Fitting a minibinder to the helical face of a HEPN domain

The chemical problem at this site is that oily and charged side chains share the same few helices. Leucines and aromatic rings sit among arginines, glutamates and an aspartate, so a binder has to cover hydrophobic surface without stranding a charge away from water or a partner. The target is a SAV-6107-like HEPN domain-containing protein from Corynebacterium, possibly just one domain of it.

Target sequence: MNTVVSATTRFARRPQIKHIQMISRASVLLRDASWAYRAGNYSDAVEFSYQAALRTAGAYVAASPIAKRKRLPRSAWDQLSLVDGAGKGWARQFARFSQLRSRLLTGLEVDFEPVDALRLLNLSEQFLDFVESVGLETTVAA

The starting binder has 63 residues and three helices: MKVTKAEFEEFFELKEILAENGGKDPRKLERYKELQDKIFASGLPYSDLRRYRRAWRRRQARR

A model of the two together, with the target as the first chain:
């Protein structure tokens, strides 16, 4: 009969608008990070890049089955690591920048090397591209 | 103020190089900033720049 088709169609639904909004916000943050880096504002470049990565992680988690769990870890990186092997790999890379951001936020006098700002910016862009390409692959079947 | 395909590819390649070497090549850093200025002045939305970067990366992976 036609019940299999109906159930498959119902199961294929995803919250595309929320995912698109998170991706859009991450993109704006990375644009601002790029300008901050250009201007020599490396602390802003780090913060905007890190915030973009957090939004990107949120988008990836929200599209995954773990978003429906009753309890999730507080850390965005711990949540991301639960999604799949790719998520674990990304979370591991961004966890290293947690300490850099924490030192920035506490006002410690840290010489931010331009390399650290550019590395985080580049990594955050790669992560956003990854998450968007996965979403495009599942939705661009037409 | 048209940005050429070659200029986009140079921009993407420079970012990867500079991220790896910490921006310690001042000539490459200066060129990267010049291309960034040209791309931003062109009015290209950042989402389109990301789309071009993804296409470029896919071409690199095919090789």
């Amino acid at each position: 009969m036609n019940t299999v088709v109906s159930a498959t169609t119902r199961f294929a639904r995803r919250p595309q608008i929320k995912h698109i909004q998170m991706i859009s916000r991450a993109s704006v943050l990375l644009r601002d990070a790029s300008w901050a880096y250009r201007a020599g504002n490396y602390s802003d470049a780090v913060e905007f890049s890190y915030q973009a990565a957090l939004r990107t992680a949120g988008a990836y988690v929200a599209a995954s089955p773990i978003a429906k769990r009753k309890r999730l870890p507080r850390s965005a990186w711990d949540q991301l690591s639960l999604v799949d092997g790719a998520g674990k790999g990304w979370a591991r890379q961004f966890a290293r920048f947690s300490q850099l951001r924490s030192r920035l936020l506490t006002g410690l006098e840290v010489d931010f090397e331009p390399v650290d700002a550019l590395r985080l910016l580049n990594l955050s862009e790669q992560f956003l591209d990854f998450v968007e390409s996965v979403g495009l692959e599942t939705t661009v079947a037409a | 103020m048209k940005v050429t395909k070659a200029e986009f590819e140079e921009f993407f390649e420079l970012k990867e190089i500079l991220a790896e070497n910490g921006g310690k090549d001042p000539r490459k850093l200066e060129r990267y900033k010049e291309l960034q200025d040209k791309i931003f002045a062109s009015g290209l939305p950042y989402s389109d720049l990301r789309r071009y970067r993804r296409a470029w990366r896919r071409r690199q992976a095919r090789r």

All structures and binding outcomes here are predictions, with no experiment behind them. Each step modifies the parent sequence, meaning the best design so far, and is compared with it. At the outset, the modelling cannot place the binder on the target with any certainty.

Step one is Ala19Asp, in the binder's first helix, and affinity probably sinks below that of the parent sequence. Neither version docks reliably, so no contact explains the drop. Chemically, the change swaps a small helix-friendly methyl group for a carboxylate that is costly to bury.

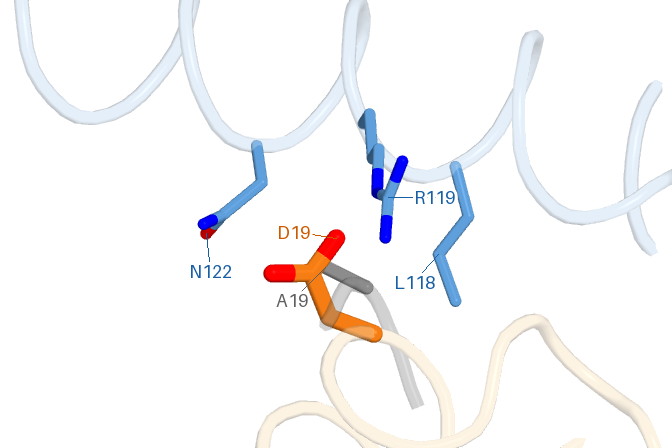
Ala19Asp with target Leu118, Arg119 and Asn122, showing the old side chain in gray, the new one in orange and target residues in blue. Each close-up shows one of several predicted models, with close polar atoms joined by dashes; a bond that most other predictions lack is treated as absent in the text.

Next, Lys33Met and Phe40Leu in the second helix are combined with Arg53Gly in the third. Set against the parent sequence, predicted binding is inferior. The variant sheds positive charge and a ring, and glycine tends to loosen helices, but the placement remains uncertain and no one change can be blamed.

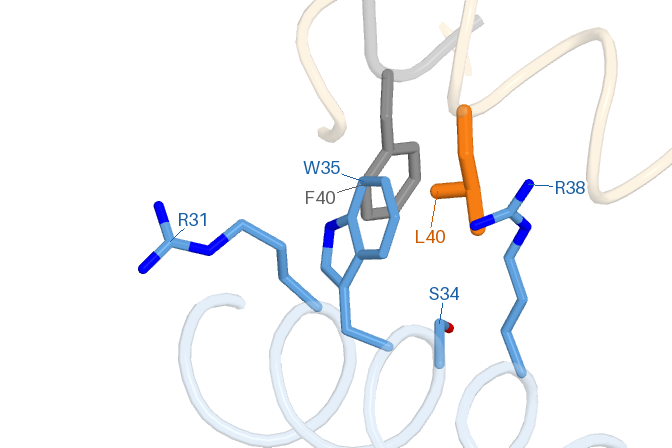
Phe40Leu with target Arg31, Ser34, Trp35 and Arg38.

With Ala19Tyr, the binder is expected to bind less tightly. There is still no dependable binding mode to inspect, so all we learn is that a large aromatic side chain here does not help.

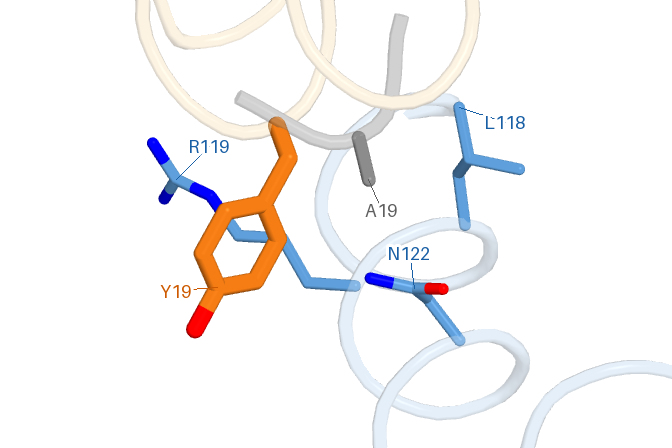
Ala19Tyr with target Leu118, Arg119 and Asn122.

The third-helix combination Tyr46Trp, Arg50Asn and Arg57Lys leaves predicted affinity essentially untouched, and it is not adopted. Since neither design has a settled position on the target, a tie says little about whether these side chains could matter in a formed interface.

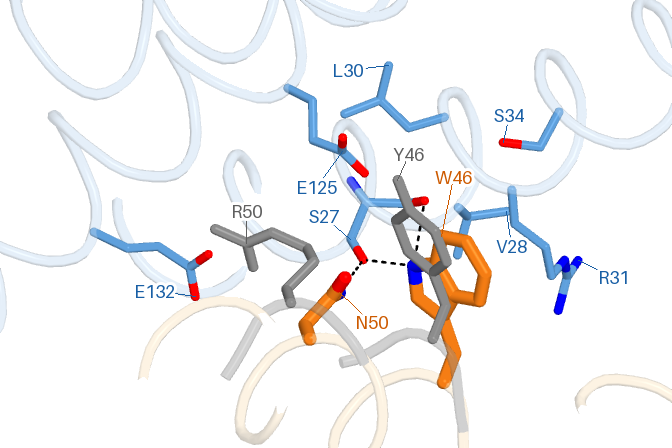
Tyr46Trp and Arg50Asn with target residues including Leu30, Arg31, Glu125 and Glu132.

Gly22Trp, in the loop after the binder's first helix, is computed to be no different from the parent sequence. The big indole offers plenty of hydrophobic surface, yet the docking stays unresolved and glycine is kept.

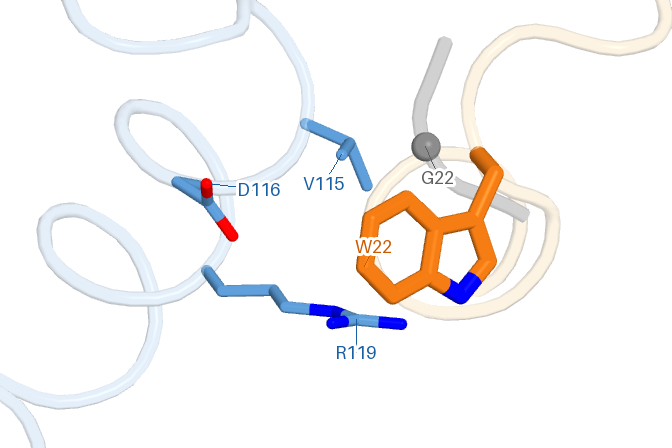
Gly22Trp with target Val115, Asp116 and Arg119.

What Asp37Arg, Arg53Ala and Arg57Met together do to modelled binding is reduce it. They reverse a charge on the binder's second helix and remove charges from its third. Without a trustworthy complex on either side, the cause is unclear.

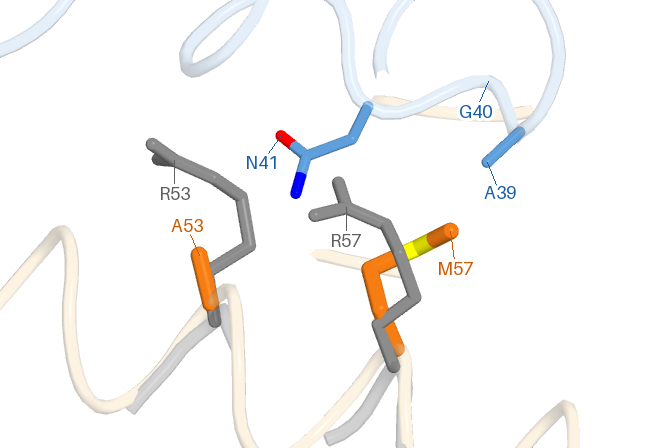
Arg57Met and Arg53Ala with target Ala39, Gly40 and Asn41, the old binder overlaid on the new pose.

With Ser47Leu, affinity probably stays level with the parent sequence. Replacing a small hydroxyl with a greasy side chain early in the third helix does not give the binder a definite place to sit, so serine stays.

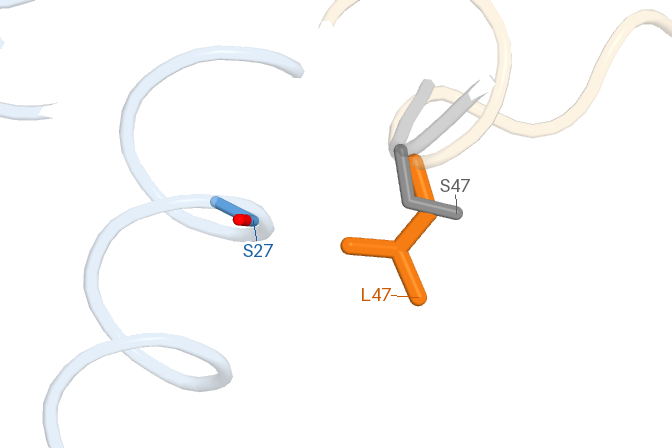
Ser47Leu with target Ser27.

The variant carrying Lys15Thr, Lys33Met and Arg53Gly, one change per helix, comes out inferior in predicted binding. Each removes a positive charge, but there are again no reliable contacts to interpret. Up to here, the starting design remains the parent sequence.

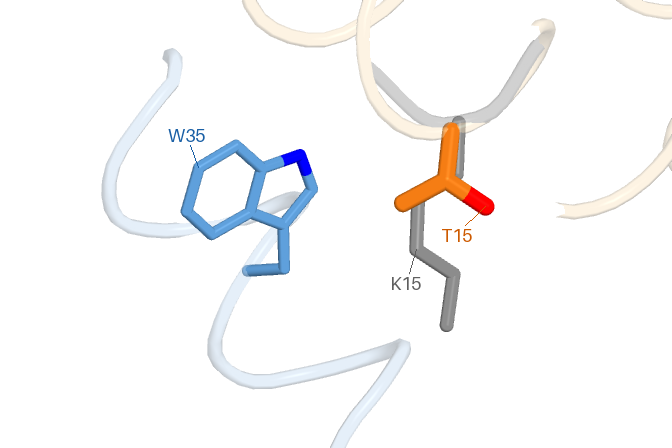
Lys15Thr with target Trp35, the old binder overlaid on the new pose.

With Ala19Ile, the binder is expected to bind far more tightly, and this becomes the parent sequence. A well-defined complex appears, in which Ile19 nestles against target Leu118, Arg119 and Asn122 and makes a backbone hydrogen bond to Arg119. My inference is that this patch suits a medium-sized, branched hydrocarbon, which can lie against the leucine and the aliphatic stem of the arginine. Alanine would be too short, aspartate too polar, and tyrosine too large or the wrong shape. The rest of the interface is now readable too, with the binder's second helix along target Ser34, Trp35 and Arg38 and its third facing Glu125, Asp129 and Glu132.

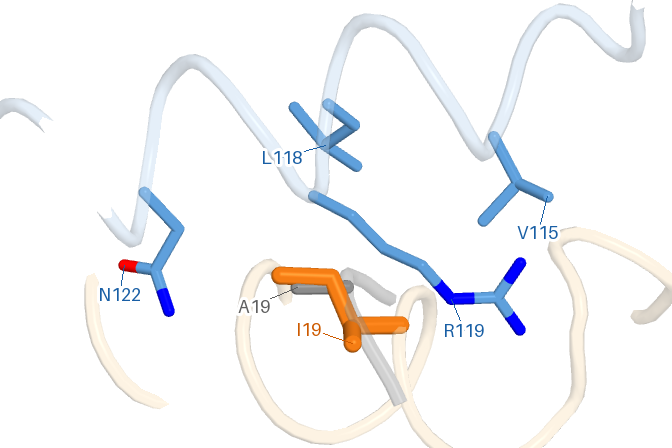
Ala19Ile with target Val115, Leu118, Arg119 and Asn122.

Phe40Leu, this time alone, severely compromises predicted affinity. The binder's Phe40 rests against target Ser34 and Trp35, whereas leucine keeps only the Trp35 contact. A broad, flat ring apparently covers this surface in a way that a smaller aliphatic group cannot. Binder Arg57 picks up a salt bridge to target Asp129, but that does not make up the difference.

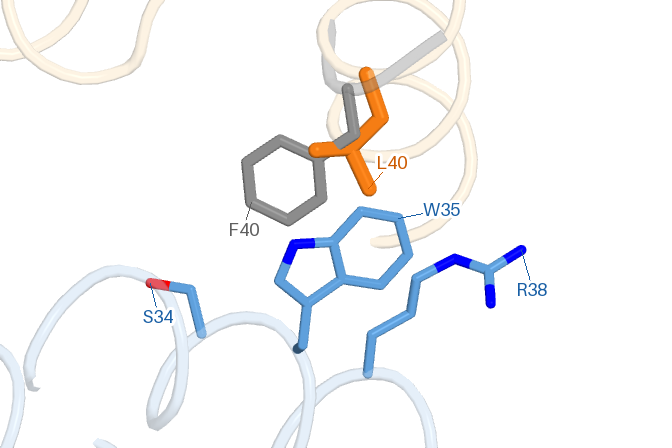
Phe40Leu with target Ser34, Trp35 and Arg38.

Phe40Ile with Arg50Thr and Arg53Lys is a large predicted regression from the parent sequence. The binder no longer docks convincingly. In the parent sequence, besides the Phe40 contacts, Arg50 lies against target Leu128 and pairs with Asp129 and Glu132, while Arg53 pairs with Glu125 and Asp129. Threonine has neither the reach nor the charge of arginine, and lysine keeps the charge but offers fewer hydrogen-bond donors. Any of the changes could contribute.

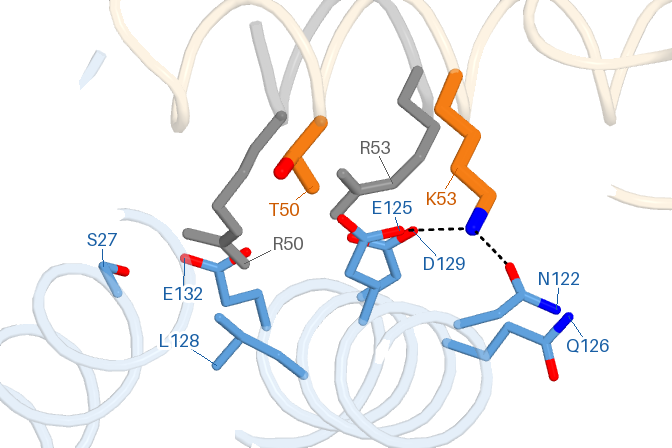
Arg53Lys and Arg50Thr with target residues including Glu125, Leu128, Asp129 and Glu132.

What Ile19Gly, Arg54His and Arg57Asp do to computed binding is reduce it sharply. Gly19 merely grazes target Val115, Leu118 and Arg119, giving up the snug fit and hydrogen bond of isoleucine. His54 still meets target Asp129 but lacks arginine's salt bridge to Glu132. Asp57 only brushes target Gln126, much as arginine did, and brings negative charge toward an acidic region. Even the unchanged binder Arg53 loses its grip on Glu125 and Asp129. Both the hydrophobic anchor and the charge pairing suffer, so their shares cannot be separated.

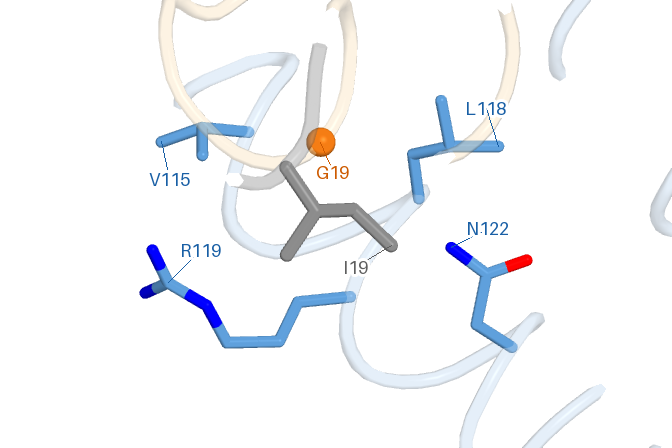
Ile19Gly with target Val115, Leu118, Arg119 and Asn122.

With Arg50Tyr, affinity probably falls far below that of the parent sequence. Tyrosine sits against target Asp129 and Glu132, but it cannot form arginine's salt bridges with them, and the Leu128 contact goes as well. Filling the space is apparently not enough when the neighbors are carboxylates. New links from binder Glu16 to target Asn122 and from binder Arg57 to Asp129 fail to compensate.

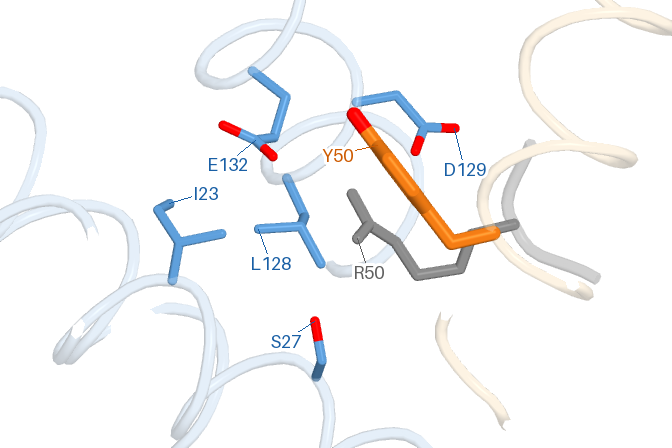
Arg50Tyr with target residues including Leu128, Asp129 and Glu132.

Lys33Ser, Phe40Asn and Arg57Tyr together give far inferior predicted binding, and the defined complex disappears. In the parent sequence, Lys33 leans on target Arg38, Phe40 covers Ser34 and Trp35, and Arg57 is only lightly in touch with Asn122 and Gln126. A small polar amide at position 40 is a plausible culprit given the leucine result, though this step does not isolate it.

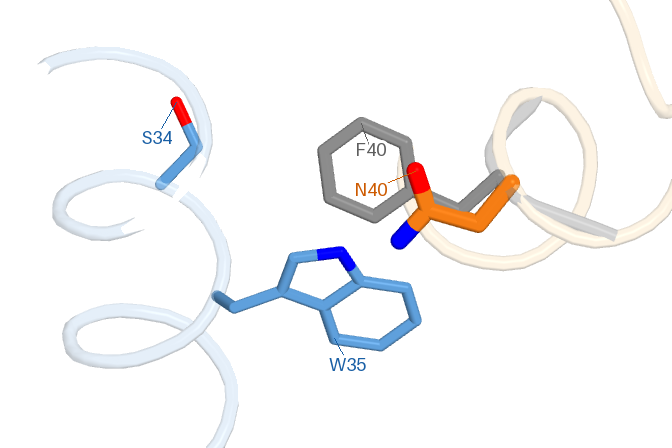
Phe40Asn with target Ser34 and Trp35, the variant overlaid on the earlier design's pose.

With Gln36Arg, in the second helix, the binder is expected to bind much less tightly. Gln36 lies beside target Arg38 and hydrogen-bonds to the backbone of Ser34. Arginine stays beside Arg38 but loses that bond and brings positive charges close together, which likely makes repulsion part of the penalty. Binder Tyr32 also comes away from target Leu118.

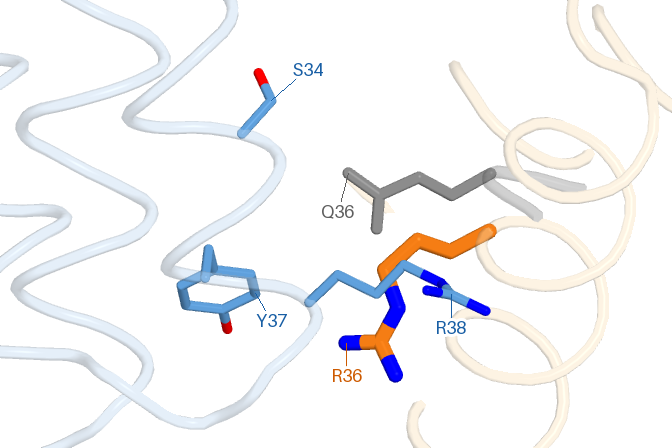
Gln36Arg with target Ser34, Tyr37 and Arg38.

Lys2Thr spares predicted affinity without improving it, so lysine is retained. This position, in the loop at the binder's N-terminus, makes no lasting contact with the target in either form, which fits the neutral result.

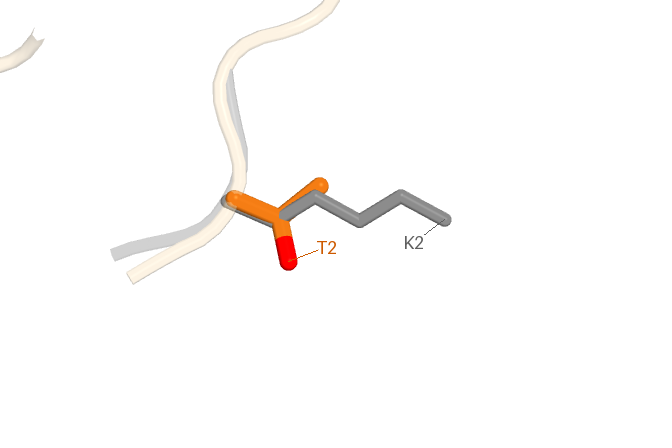
Lys2Thr, with no target residue near enough to be drawn.

Lys24Tyr, in the loop between the binder's first and second helices, is modelled as a major regression from the parent sequence. Neither lysine nor tyrosine engages the target consistently, so the contacts do not explain it. Loop shape or longer-range electrostatics might be involved, but that is a guess.

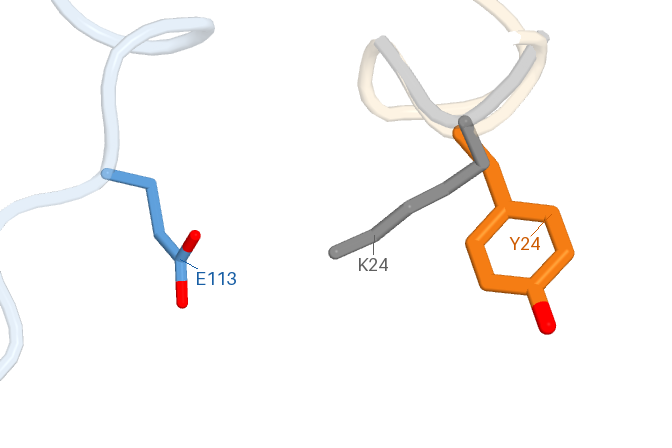
Lys24Tyr with target Glu113.

What Arg50Pro does to predicted binding is reduce it greatly. Proline only skims target Ser27 and Glu132, so the Leu128 contact and the salt bridges to Asp129 and Glu132 are gone. It also lacks the backbone NH that a helix uses, and local distortion may be why binder Tyr46 loses its hydrogen bond to target Glu125. Binder Arg57 again pairs with Asp129 without rescuing the design. Together with the tyrosine result, this suggests that position 50 needs a long, positive side chain once the binder is docked.

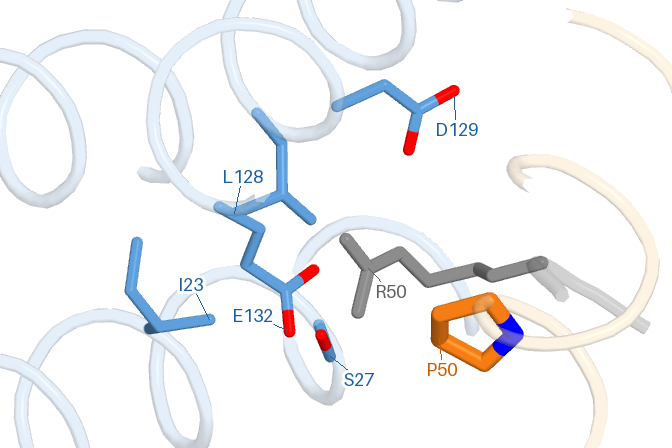
Arg50Pro with target residues including Ser27, Asp129 and Glu132.

With Lys15Thr, Glu20Ala and Ala41Asp, affinity probably rises above that of the parent sequence, and all three changes are carried forward. On the binder's second helix, Ala41 has no regular partner, whereas Asp41 forms a salt bridge with target Arg38. On the first helix, Thr15 keeps lysine's contact with target Leu118 but gives up its contact with Asn122 and its salt bridge to Glu125. Position 20 stays clear of the target either way.

Elsewhere, binder Arg50 now touches target Glu125, and Arg57 pairs with Asp129 while Arg53 lets go of it. Binder Gln36 loses its hydrogen bond to the target's Ser34 backbone. The new acid beside Arg38 is an appealing explanation, and it mirrors the penalty for Gln36Arg, but no variant tests it alone. Lys15Thr has also appeared in a losing combination, before the binder had a defined position, so its own effect is unknown.

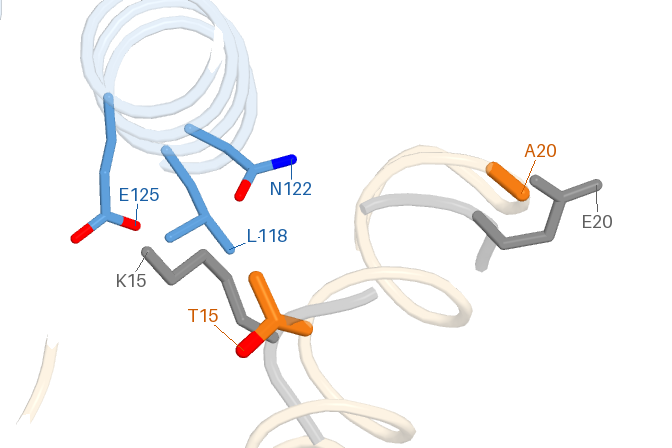
Lys15Thr and Glu20Ala with target Leu118, Asn122 and Glu125.

The best design overall carries Lys15Thr, Ala19Ile, Glu20Ala and Ala41Asp. It has a confidently modelled interface and is predicted to bind far better than the start.

Final sequence: MKVTKAEFEEFFELTEILIANGGKDPRKLERYKELQDKIFDSGLPYSDLRRYRRAWRRRQARR

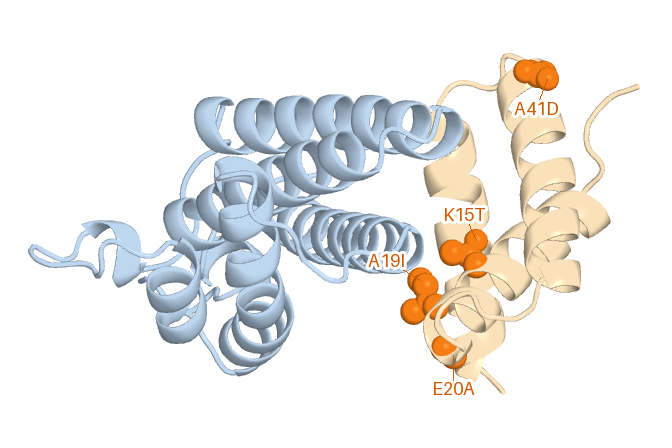
The whole final complex, with the target in pale blue, the binder in pale orange and the side chains that differ from the start as orange spheres.

For this target, the predictions favor hydrophobic anchors of the right shape, flanked by matched charges. The clearest case is isoleucine at binder position 19, against target Leu118, Arg119 and Asn122, with Thr15 also touching Leu118. The other anchor is phenylalanine at position 40, which in the final design covers target Ser34, Trp35 and Arg38. Binder Tyr32 against target Tyr37, and binder Tyr46 against Leu30 and Arg31 with a hydrogen bond to Glu125, extend the aromatic contact, though neither is tested alone.

Around target Arg38, the predictions favor neutral or acidic partners, here binder Gln36, Asp37 and Asp41. Across target Glu125, Asp129 and Glu132, they favor arginines on the binder's third helix. Arg50 has the best support, while Arg53, Arg54 and Arg57 form salt bridges but are only changed in combinations.

The predictions argue against tiny, acidic or bulky aromatic residues at binder position 19, giving up the ring at 40, a positive charge at 36, and tyrosine or proline in place of Arg50. They also disfavor tyrosine at loop position 24, even though it has no persistent contact with the target.